Mutating an antibody Fv against an actinomycete sigma-70 region 2 protein

The target was an RNA polymerase sigma-70 region 2 domain-containing protein from unclassified Actinomycetota, possibly just one domain of it.

Target sequence: MTPTAPRPTLATRPQVGDGSPEAFDEAFKTLLRTWHHYEVLRALGAPQDTVSAAQGALERARGEVIRHRLMPMS

Starting Fv, with the heavy chain (HC) and light chain (LC) each numbered sequentially: VH: EVQLVESGPSLVKPSQTLSLTCSVTGDSSTNNAYNWIRKFPGNKLEFMGYILYDGLALYKPSLKSRISITRDTSKNQYFLQLNSVTAEDTATYYCARTKVSLFYGGPYAQYWGQGTSVTVSS VL: DIQMTQTTSSLSASLGDGITISCRASQDISRNLNWYQQKPDGTVKLLIYYANKLRSGVPSRFSGSGSGTDYSLTISNLEQEDIATYFCQQTFNFPHTFGGGTKLEIK

The predicted pose of the binder on its target:
């Protein structure tokens, strides 16, 4: 269990605004997709500007996951 | 079994757009990309581009201004459009499914279509 | 673009011979090198990937070697079905360029 989020139940915890369990789940799914996309481009030896753009998207996705875990509404 | 079949016109007039279809059977994964390759008279192969599992297309820079690679995932079809063709675009066109290995072995075109011959002539 | 050179464009050999086809890159490609076989009917098959990894189902008489800029495909005990054109391809950097091909004939 993480220190910032209890195990979700059918009822949504109101402790987090945009950082709700649903918002965290979406941010985490985005992180996984952007990480996989970045790694595919790296494996293909894609042009550096394409890889850099994917790396930027990955870093933003990381930031969103961190924001939803660290900045509860209350 | 994975099979790829190219289809389209065998003759295209100069300045027109060449449009080809790659019809694919078999399951795909996020570690597959689809690739267009052509072979010129005189046996030279040219990599043209990829379309990735998420629909992002990557093109050979010299073709980027006139190439488009797209897909219809519901029909498991991949498309090549090449604009403003000249006689120099006369070639046999292949589609291929490339496995992208993230950890070891690099990308490789594991399955190829039979190729379709295209002549650009008046 | 990385240039891939196969200096031998055509090669004749006898059944049962061993042959080696060379492929040279214009820069280090760190074994990101594939070998393909194109039969006379136009069908293309992957033989070797990552310089020396044999694709499942390819006979063990095919082997690949090399590192850096210099790579080779070796075919031992040549058989009639080995009549084909052989292409190397680098996948180290975009665009993924091919060698000019080496046509193998049985004399």
């Amino acid at each position: 269990m993480t220190p910032t989020a209890p195990r979700p139940t059918l009822a949504t915890r109101p402790q987090v605004g945009d950082g709700s369990p649903e918002a965290f789940d979406e941010a985490f799914k985005t992180l996984l997709r952007t990480w996989h996309h970045y790694e595919v481009l790296r494996a293909l030896g894609a042009p550096q500007d394409t890889v850099s753009a994917a790396q930027g998207a990955l870093e933003r996705a990381r930031g969103e996951v961190i924001r939803h875990r660290l900045m509860p509404m209350s | 079994e994975v099979q790829l079949v190219e289809s389209g016109p065998s003759l295209v007039k100069p300045s027109q757009t060449l449009s080809l279809t790659c019809s694919v059977t078999g399951d795909s994964s996020t570690n597959n990309a689809y690739n267009w390759i052509r072979k010129f008279p005189g046996n030279k192969l040219e990599f043209m581009g990829y379309i990735l599992y998420d629909g992002l297309a990557l093109y050979k820079p010299s073709l980027k201004s006139r190439i488009s690679i797209t897909r219809d995932t519901s029909k498991n079809q991949y498309f090549l459009q090449l604009n403003s063709v000249t006689a120099e675009d006369t070639a046999t066109y292949y589609c291929a499914r490339t496995k992208v290995s993230l950890f070891y072995g690099g990308p490789y075109a594991q399955y190829w279509g039979q190729g379709t011959s295209v002549t650009v002539s008046s | 673009d990385i240039q891939m050179t196969q200096t031998t464009s055509s090669l004749s050999a006898s059944l049962g011979d061993g042959i080696t086809i060379s492929c040279r890159a214009s820069q280090d490609i760190s074994r990101n090198l594939n070998w393909y076989q194109q039969k006379p009917d136009g069908t293309v098959k992957l033989l070797i990937y990552y310089a020396n990894k044999l694709r499942s189902g390819v006979p063990s008489r095919f082997s690949g070697s090399g590192s850096g800029t210099d790579y080779s495909l070796t075919i031992s005990n040549l058989e009639q079905e080995d009549i084909a054109t052989y292409f190397c391809q680098q996948t180290f950097n975009f665009p993924h360029t091919f060698g000019g091909g080496t046509k193998l004939e049985i004399k």

Every structure and outcome here is a computer prediction, and none was measured at the bench.

Round 1 was HC L58H + P107S. L58, in CDR-H2, only grazed target L41, L44, A46 and T50, while P107, in CDR-H3, packed against target L44. With both installed, the binder was predicted to be superior, and it became the baseline. HC H58 rested against target P47 and T50. HC S107 kept the L44 contact and hydrogen bonded to the backbone of target A43 through both its main chain and its side chain. Nearby, HC Y50 gained a hydrogen bond to the target L44 backbone, while HC T30 lost its backbone bond to target H36. Proline has no amide hydrogen, so replacing it plausibly let the loop engage the end of the target helix, though the paired change left the credit unassigned.

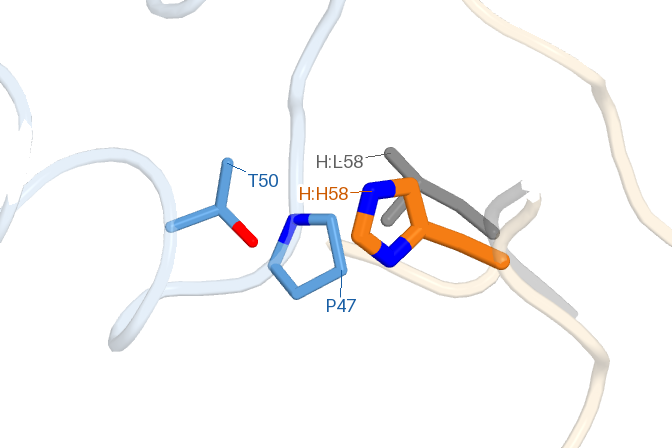
HC L58H near target P47 and T50, with the old binder overlaid on the new pose, the old side chain gray, the new one orange and target residues blue. Only one of the repeated predictions is pictured each time, with dashes for its possible hydrogen bonds; some don't hold up in repeat predictions, and the text doesn't count them.

Round 2 tried LC H96S in CDR-L3, where the histidine hydrogen bonded to the target L44 backbone. The variant seemed, by prediction, to bind about as strongly as the baseline and was not kept. The shorter serine made no lasting contact, and HC Y50 also lost its bond to L44. Apparently neither bond was essential.

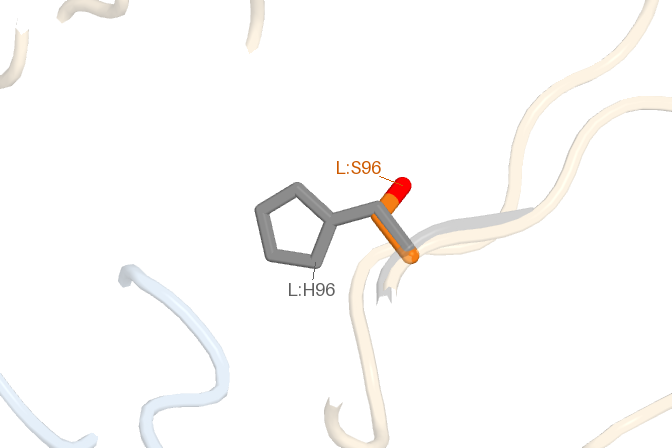
LC H96S, with the old binder overlaid on the new pose and no target residue near enough to draw.

Round 3 combined HC S107M + LC F94G. S107 held the target A43 backbone and touched L44, while F94, in CDR-L3, made a main-chain hydrogen bond with target G45 and lay against P47. When assessed, the binder was predicted to underperform the baseline by a wide margin, and it was dropped. It had no reliable pose from which to read contacts. Methionine may have crowded the helix end, and glycine would have removed the ring against P47, but either or both could have been responsible.

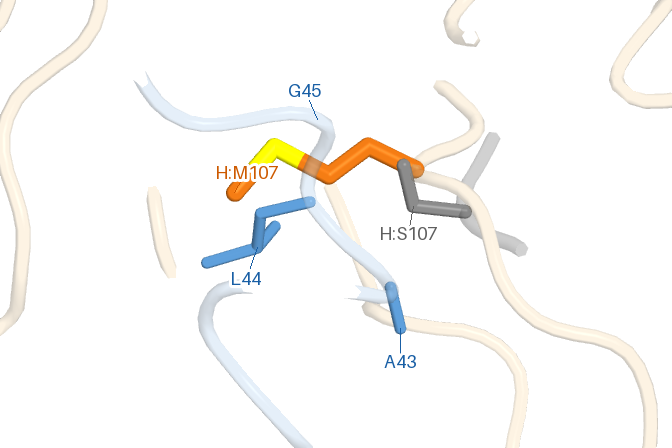
HC S107M near target A43, L44 and G45, with the variant overlaid on the earlier design's pose.

Round 4 tested LC F94R alone, again replacing the ring beside target G45 and P47. With arginine installed, the binder was predicted to be far inferior, so F94 stayed. The complex could not be modelled with confidence. A long, flexible, charged side chain was probably a poor substitute for a flat ring on this small, uncharged loop.

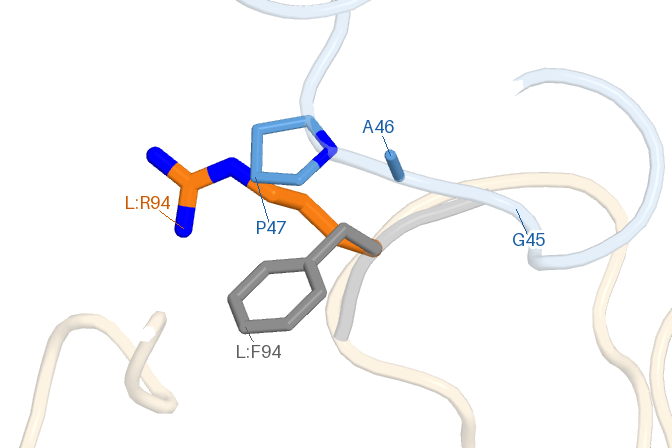
LC F94R near target G45, A46 and P47, with the variant overlaid on the earlier design's pose.

Round 5 paired HC L52Y + H58V in CDR-H2. L52 packed against target L44, and H58 against P47 and T50. The variant was expected to bind much less strongly than the baseline and was discarded. No trustworthy binding arrangement emerged. Tyrosine may have been too large for the space beside L44, or valine too short to reach P47, but the two were not tested separately.

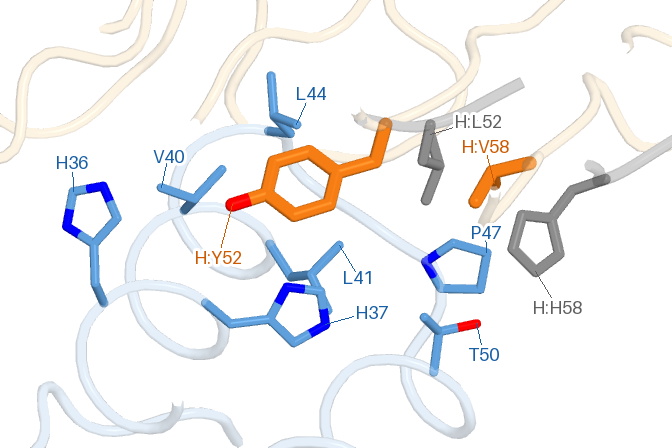
HC L52Y + H58V with target H36, H37, V40, L41, L44, P47 and T50.

Round 6 was HC G106S, at a CDR-H3 glycine that just brushed target A43. On assessment, the binder was predicted to outperform the baseline and took its place. The serine also just brushed A43, and HC V100 lost its packing there, so the contacts did not explain the gain. Serine may have steadied the loop next to HC S107 by restricting the backbone.

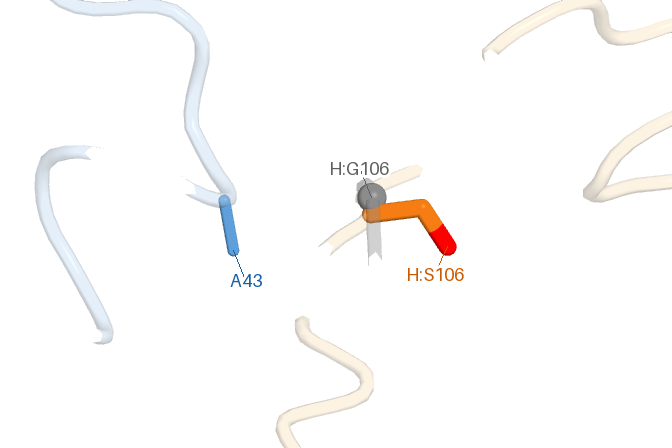
HC G106S beside target A43.

Round 7 tried LC N32R in CDR-L1, where the asparagine had no consistent contact with the target. With N32R installed, the binder was predicted to be equivalent, and the baseline stood. Arginine found no partner either, so its added length and charge presumably had nothing to act on.

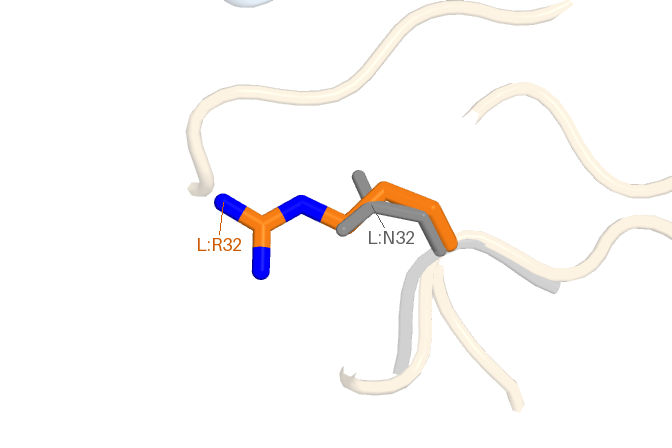
LC N32R, with no target residue within drawing range.

Round 8 was HC S107Y, replacing the serine that bonded to the target A43 backbone and packed against L44. Modelled binding was far weaker than the baseline's, and the mutation was rejected. No dependable pose was found. Since this was a single change, position 107 was clearly sensitive, most likely because a bulky ring could not fit where the loop ran close to the helix.

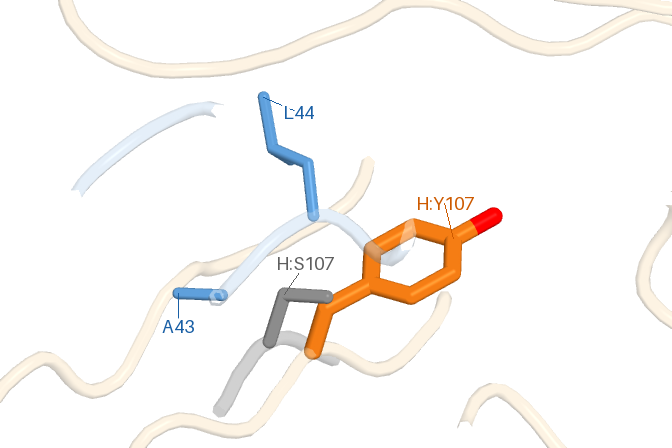
HC S107Y with target A43 and L44.

Round 9 put HC S107G at the same spot beside target A43 and L44. When assessed, this binder was predicted to perform like the baseline, so serine stayed. Glycine lost the side-chain hydrogen bond and the L44 packing but kept the main-chain bond to A43. HC V100 regained its contact with target A43, and LC H96 picked up a bond to the target G45 backbone. Taken with the tyrosine and methionine variants, this suggested that small size and backbone access mattered more than the hydroxyl.

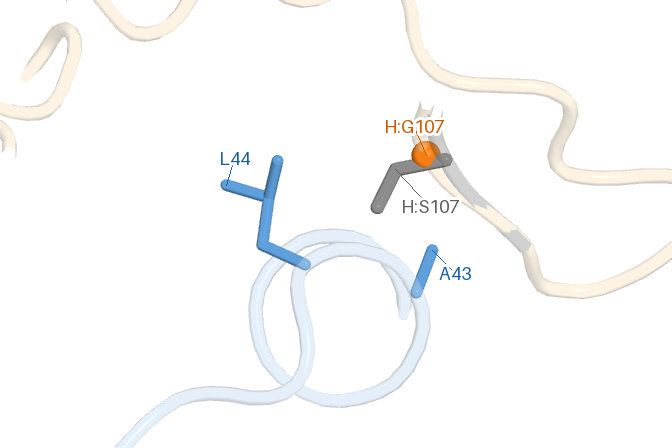
HC S107G with target A43 and L44.

Round 10 tested HC L102M in CDR-H3, where leucine lay against target E39 and V40. With methionine installed, the binder was predicted to be on a par with the baseline, and leucine was retained. Methionine covered the same residues, as might be expected of a similarly sized hydrophobic side chain on a helix surface.

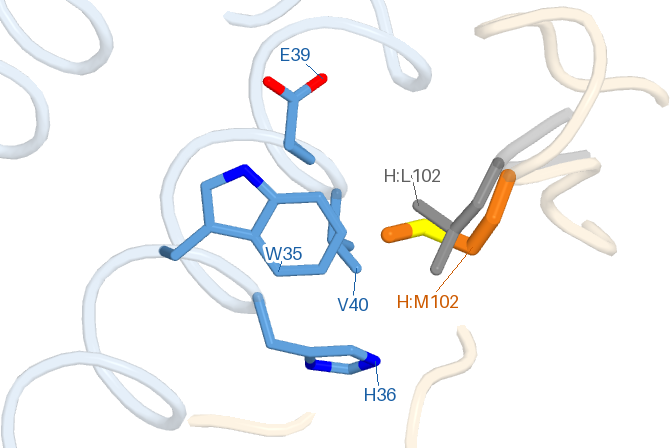
HC L102M with target W35, H36, E39 and V40.

Round 11 combined HC S101G + LC F92W. S101, in CDR-H3, had only glancing contact with target A43, as did F92, in CDR-L3, with target G45. The variant was predicted to bind less strongly than the baseline and was set aside. HC G101 lost steady contact, and LC W92 still only skimmed G45. Those small differences hardly explained the drop. A looser CDR-H3 or an awkwardly large indole could have contributed.

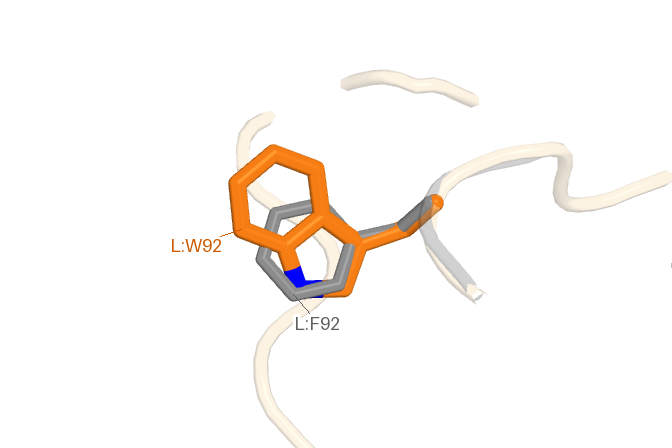
LC F92W, with no target residue close enough to show.

Round 12 was HC H58L + K99G, restoring the original leucine in place of the histidine on target P47 and T50, and removing a CDR-H3 lysine with no stable target contact. The computed assessment put the binder level with the baseline, and neither mutation was carried forward. HC L58 only grazed target A46, P47 and T50, and G99 made no steady contact. HC L52 gained packing on target L41, while HC N31 lost a hydrogen bond to target H36. This hinted that P107S had mattered more in round 1, although K99G could have masked a cost of losing the histidine.

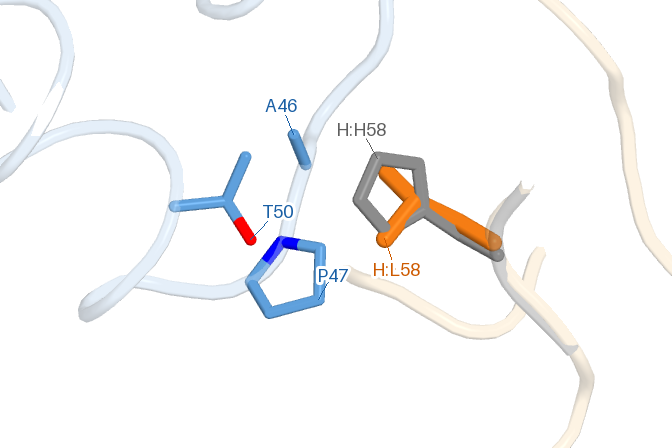
HC H58L near target A46, P47 and T50, with the old binder overlaid on the new pose.

Round 13 paired HC L102M + LC F94Y. L102 sat against target E39 and V40, and F94 bonded to the G45 backbone and packed against P47. With both installed, the binder was predicted to be inferior, and the baseline was unchanged. HC M102 shifted to target W35 and E39. LC Y94 kept the G45 bond and touched A46 as well as P47, but HC H58 lost P47 and HC Y50 lost its bond to target L44. Since L102M alone had been neutral, the tyrosine or the combination was the likely cause. Its extra hydroxyl may have disturbed the fit around P47.

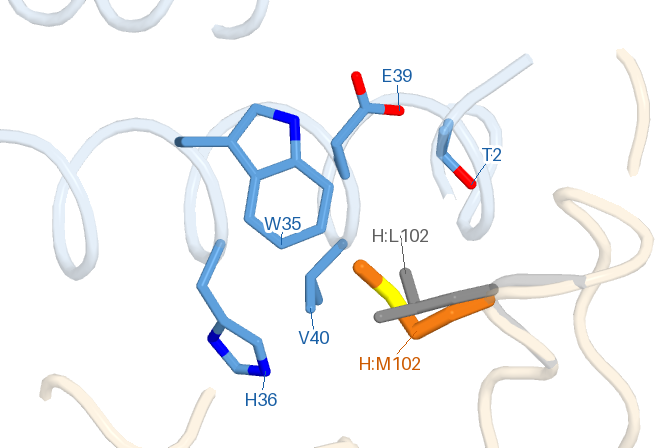
HC L102M near target T2, W35, H36, E39 and V40, with the old binder overlaid on the new pose.

Round 14 tried LC F94H, another change to the ring beside target G45 and P47. The variant was predicted to bind more strongly and became the baseline. Histidine preserved both the G45 main-chain bond and the P47 packing. HC L52 and V100 gained contact with target V40, while HC Y50 lost its bond to target L44 and HC T98 its packing there. A smaller ring may have kept the flat face against proline while letting the heavy chain settle onto V40, which would also fit the poorer results with arginine, glycine and tyrosine.

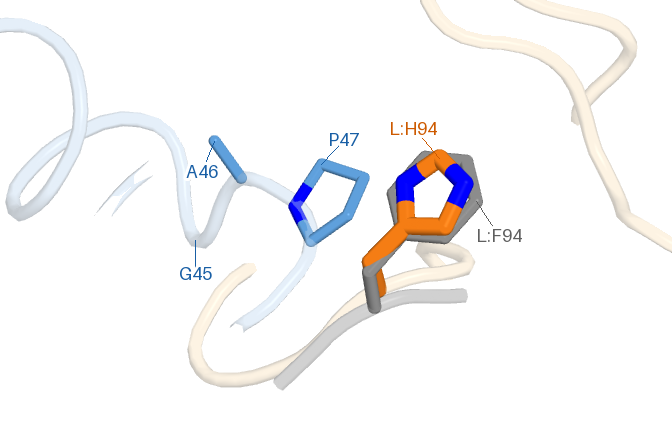
LC F94H with target G45, A46 and P47.

Round 15 was HC N31S in CDR-H1, where asparagine hydrogen bonded to target H36. When assessed, the binder was predicted to match the baseline, so asparagine stayed. Serine made only faint contact with H36, suggesting that this bond at the edge of the site contributed little.

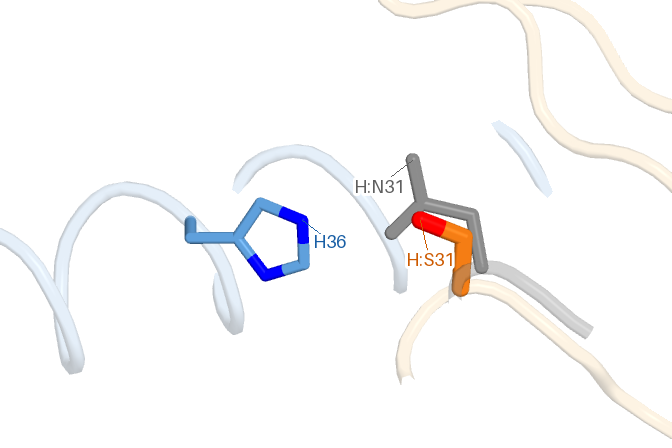
HC N31S beside target H36.

The best design overall was the round 14 baseline, carrying HC L58H + G106S + P107S and LC F94H. It was predicted to be a far better binder than the starting Fv, though confidence in its modelled interface was only moderate.

Final sequence: VH: EVQLVESGPSLVKPSQTLSLTCSVTGDSSTNNAYNWIRKFPGNKLEFMGYILYDGLAHYKPSLKSRISITRDTSKNQYFLQLNSVTAEDTATYYCARTKVSLFYGSSYAQYWGQGTSVTVSS VL: DIQMTQTTSSLSASLGDGITISCRASQDISRNLNWYQQKPDGTVKLLIYYANKLRSGVPSRFSGSGSGTDYSLTISNLEQEDIATYFCQQTFNHPHTFGGGTKLEIK

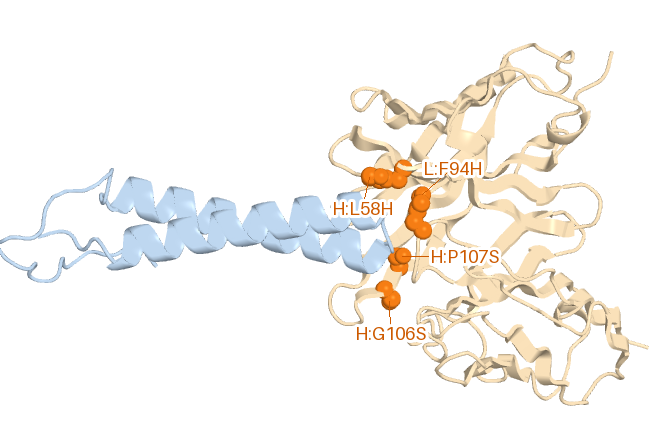
The whole final complex, with the target pale blue, the binder pale orange and side chains that differ from the start shown as orange spheres.

For this target, the predictions favored hydrophobic cover over the helix face at V40 and L44, supplied by HC A33, Y50, L52, V100 and L102, with methionine also tolerated at 102. HC Y53 and D54 met target H36 and H37 at one end, and HC H58 met P47 and T50 at the other, though that histidine was not shown to be necessary. The clearest preferences lay where the helix turned into a loop: serine or glycine at HC 107 to bond with the target A43 backbone, serine over glycine at HC 106, and a compact ring, best of all histidine, at LC 94 beside target G45 and P47. The side-chain hydrogen bonds from HC N31 and LC H96 each looked dispensable. The predictions argued against bulk at HC 107 and arginine at LC 94, and, less firmly because they came in pairs, against glycine or tyrosine at LC 94, HC L52Y + H58V, and HC S101G + LC F92W.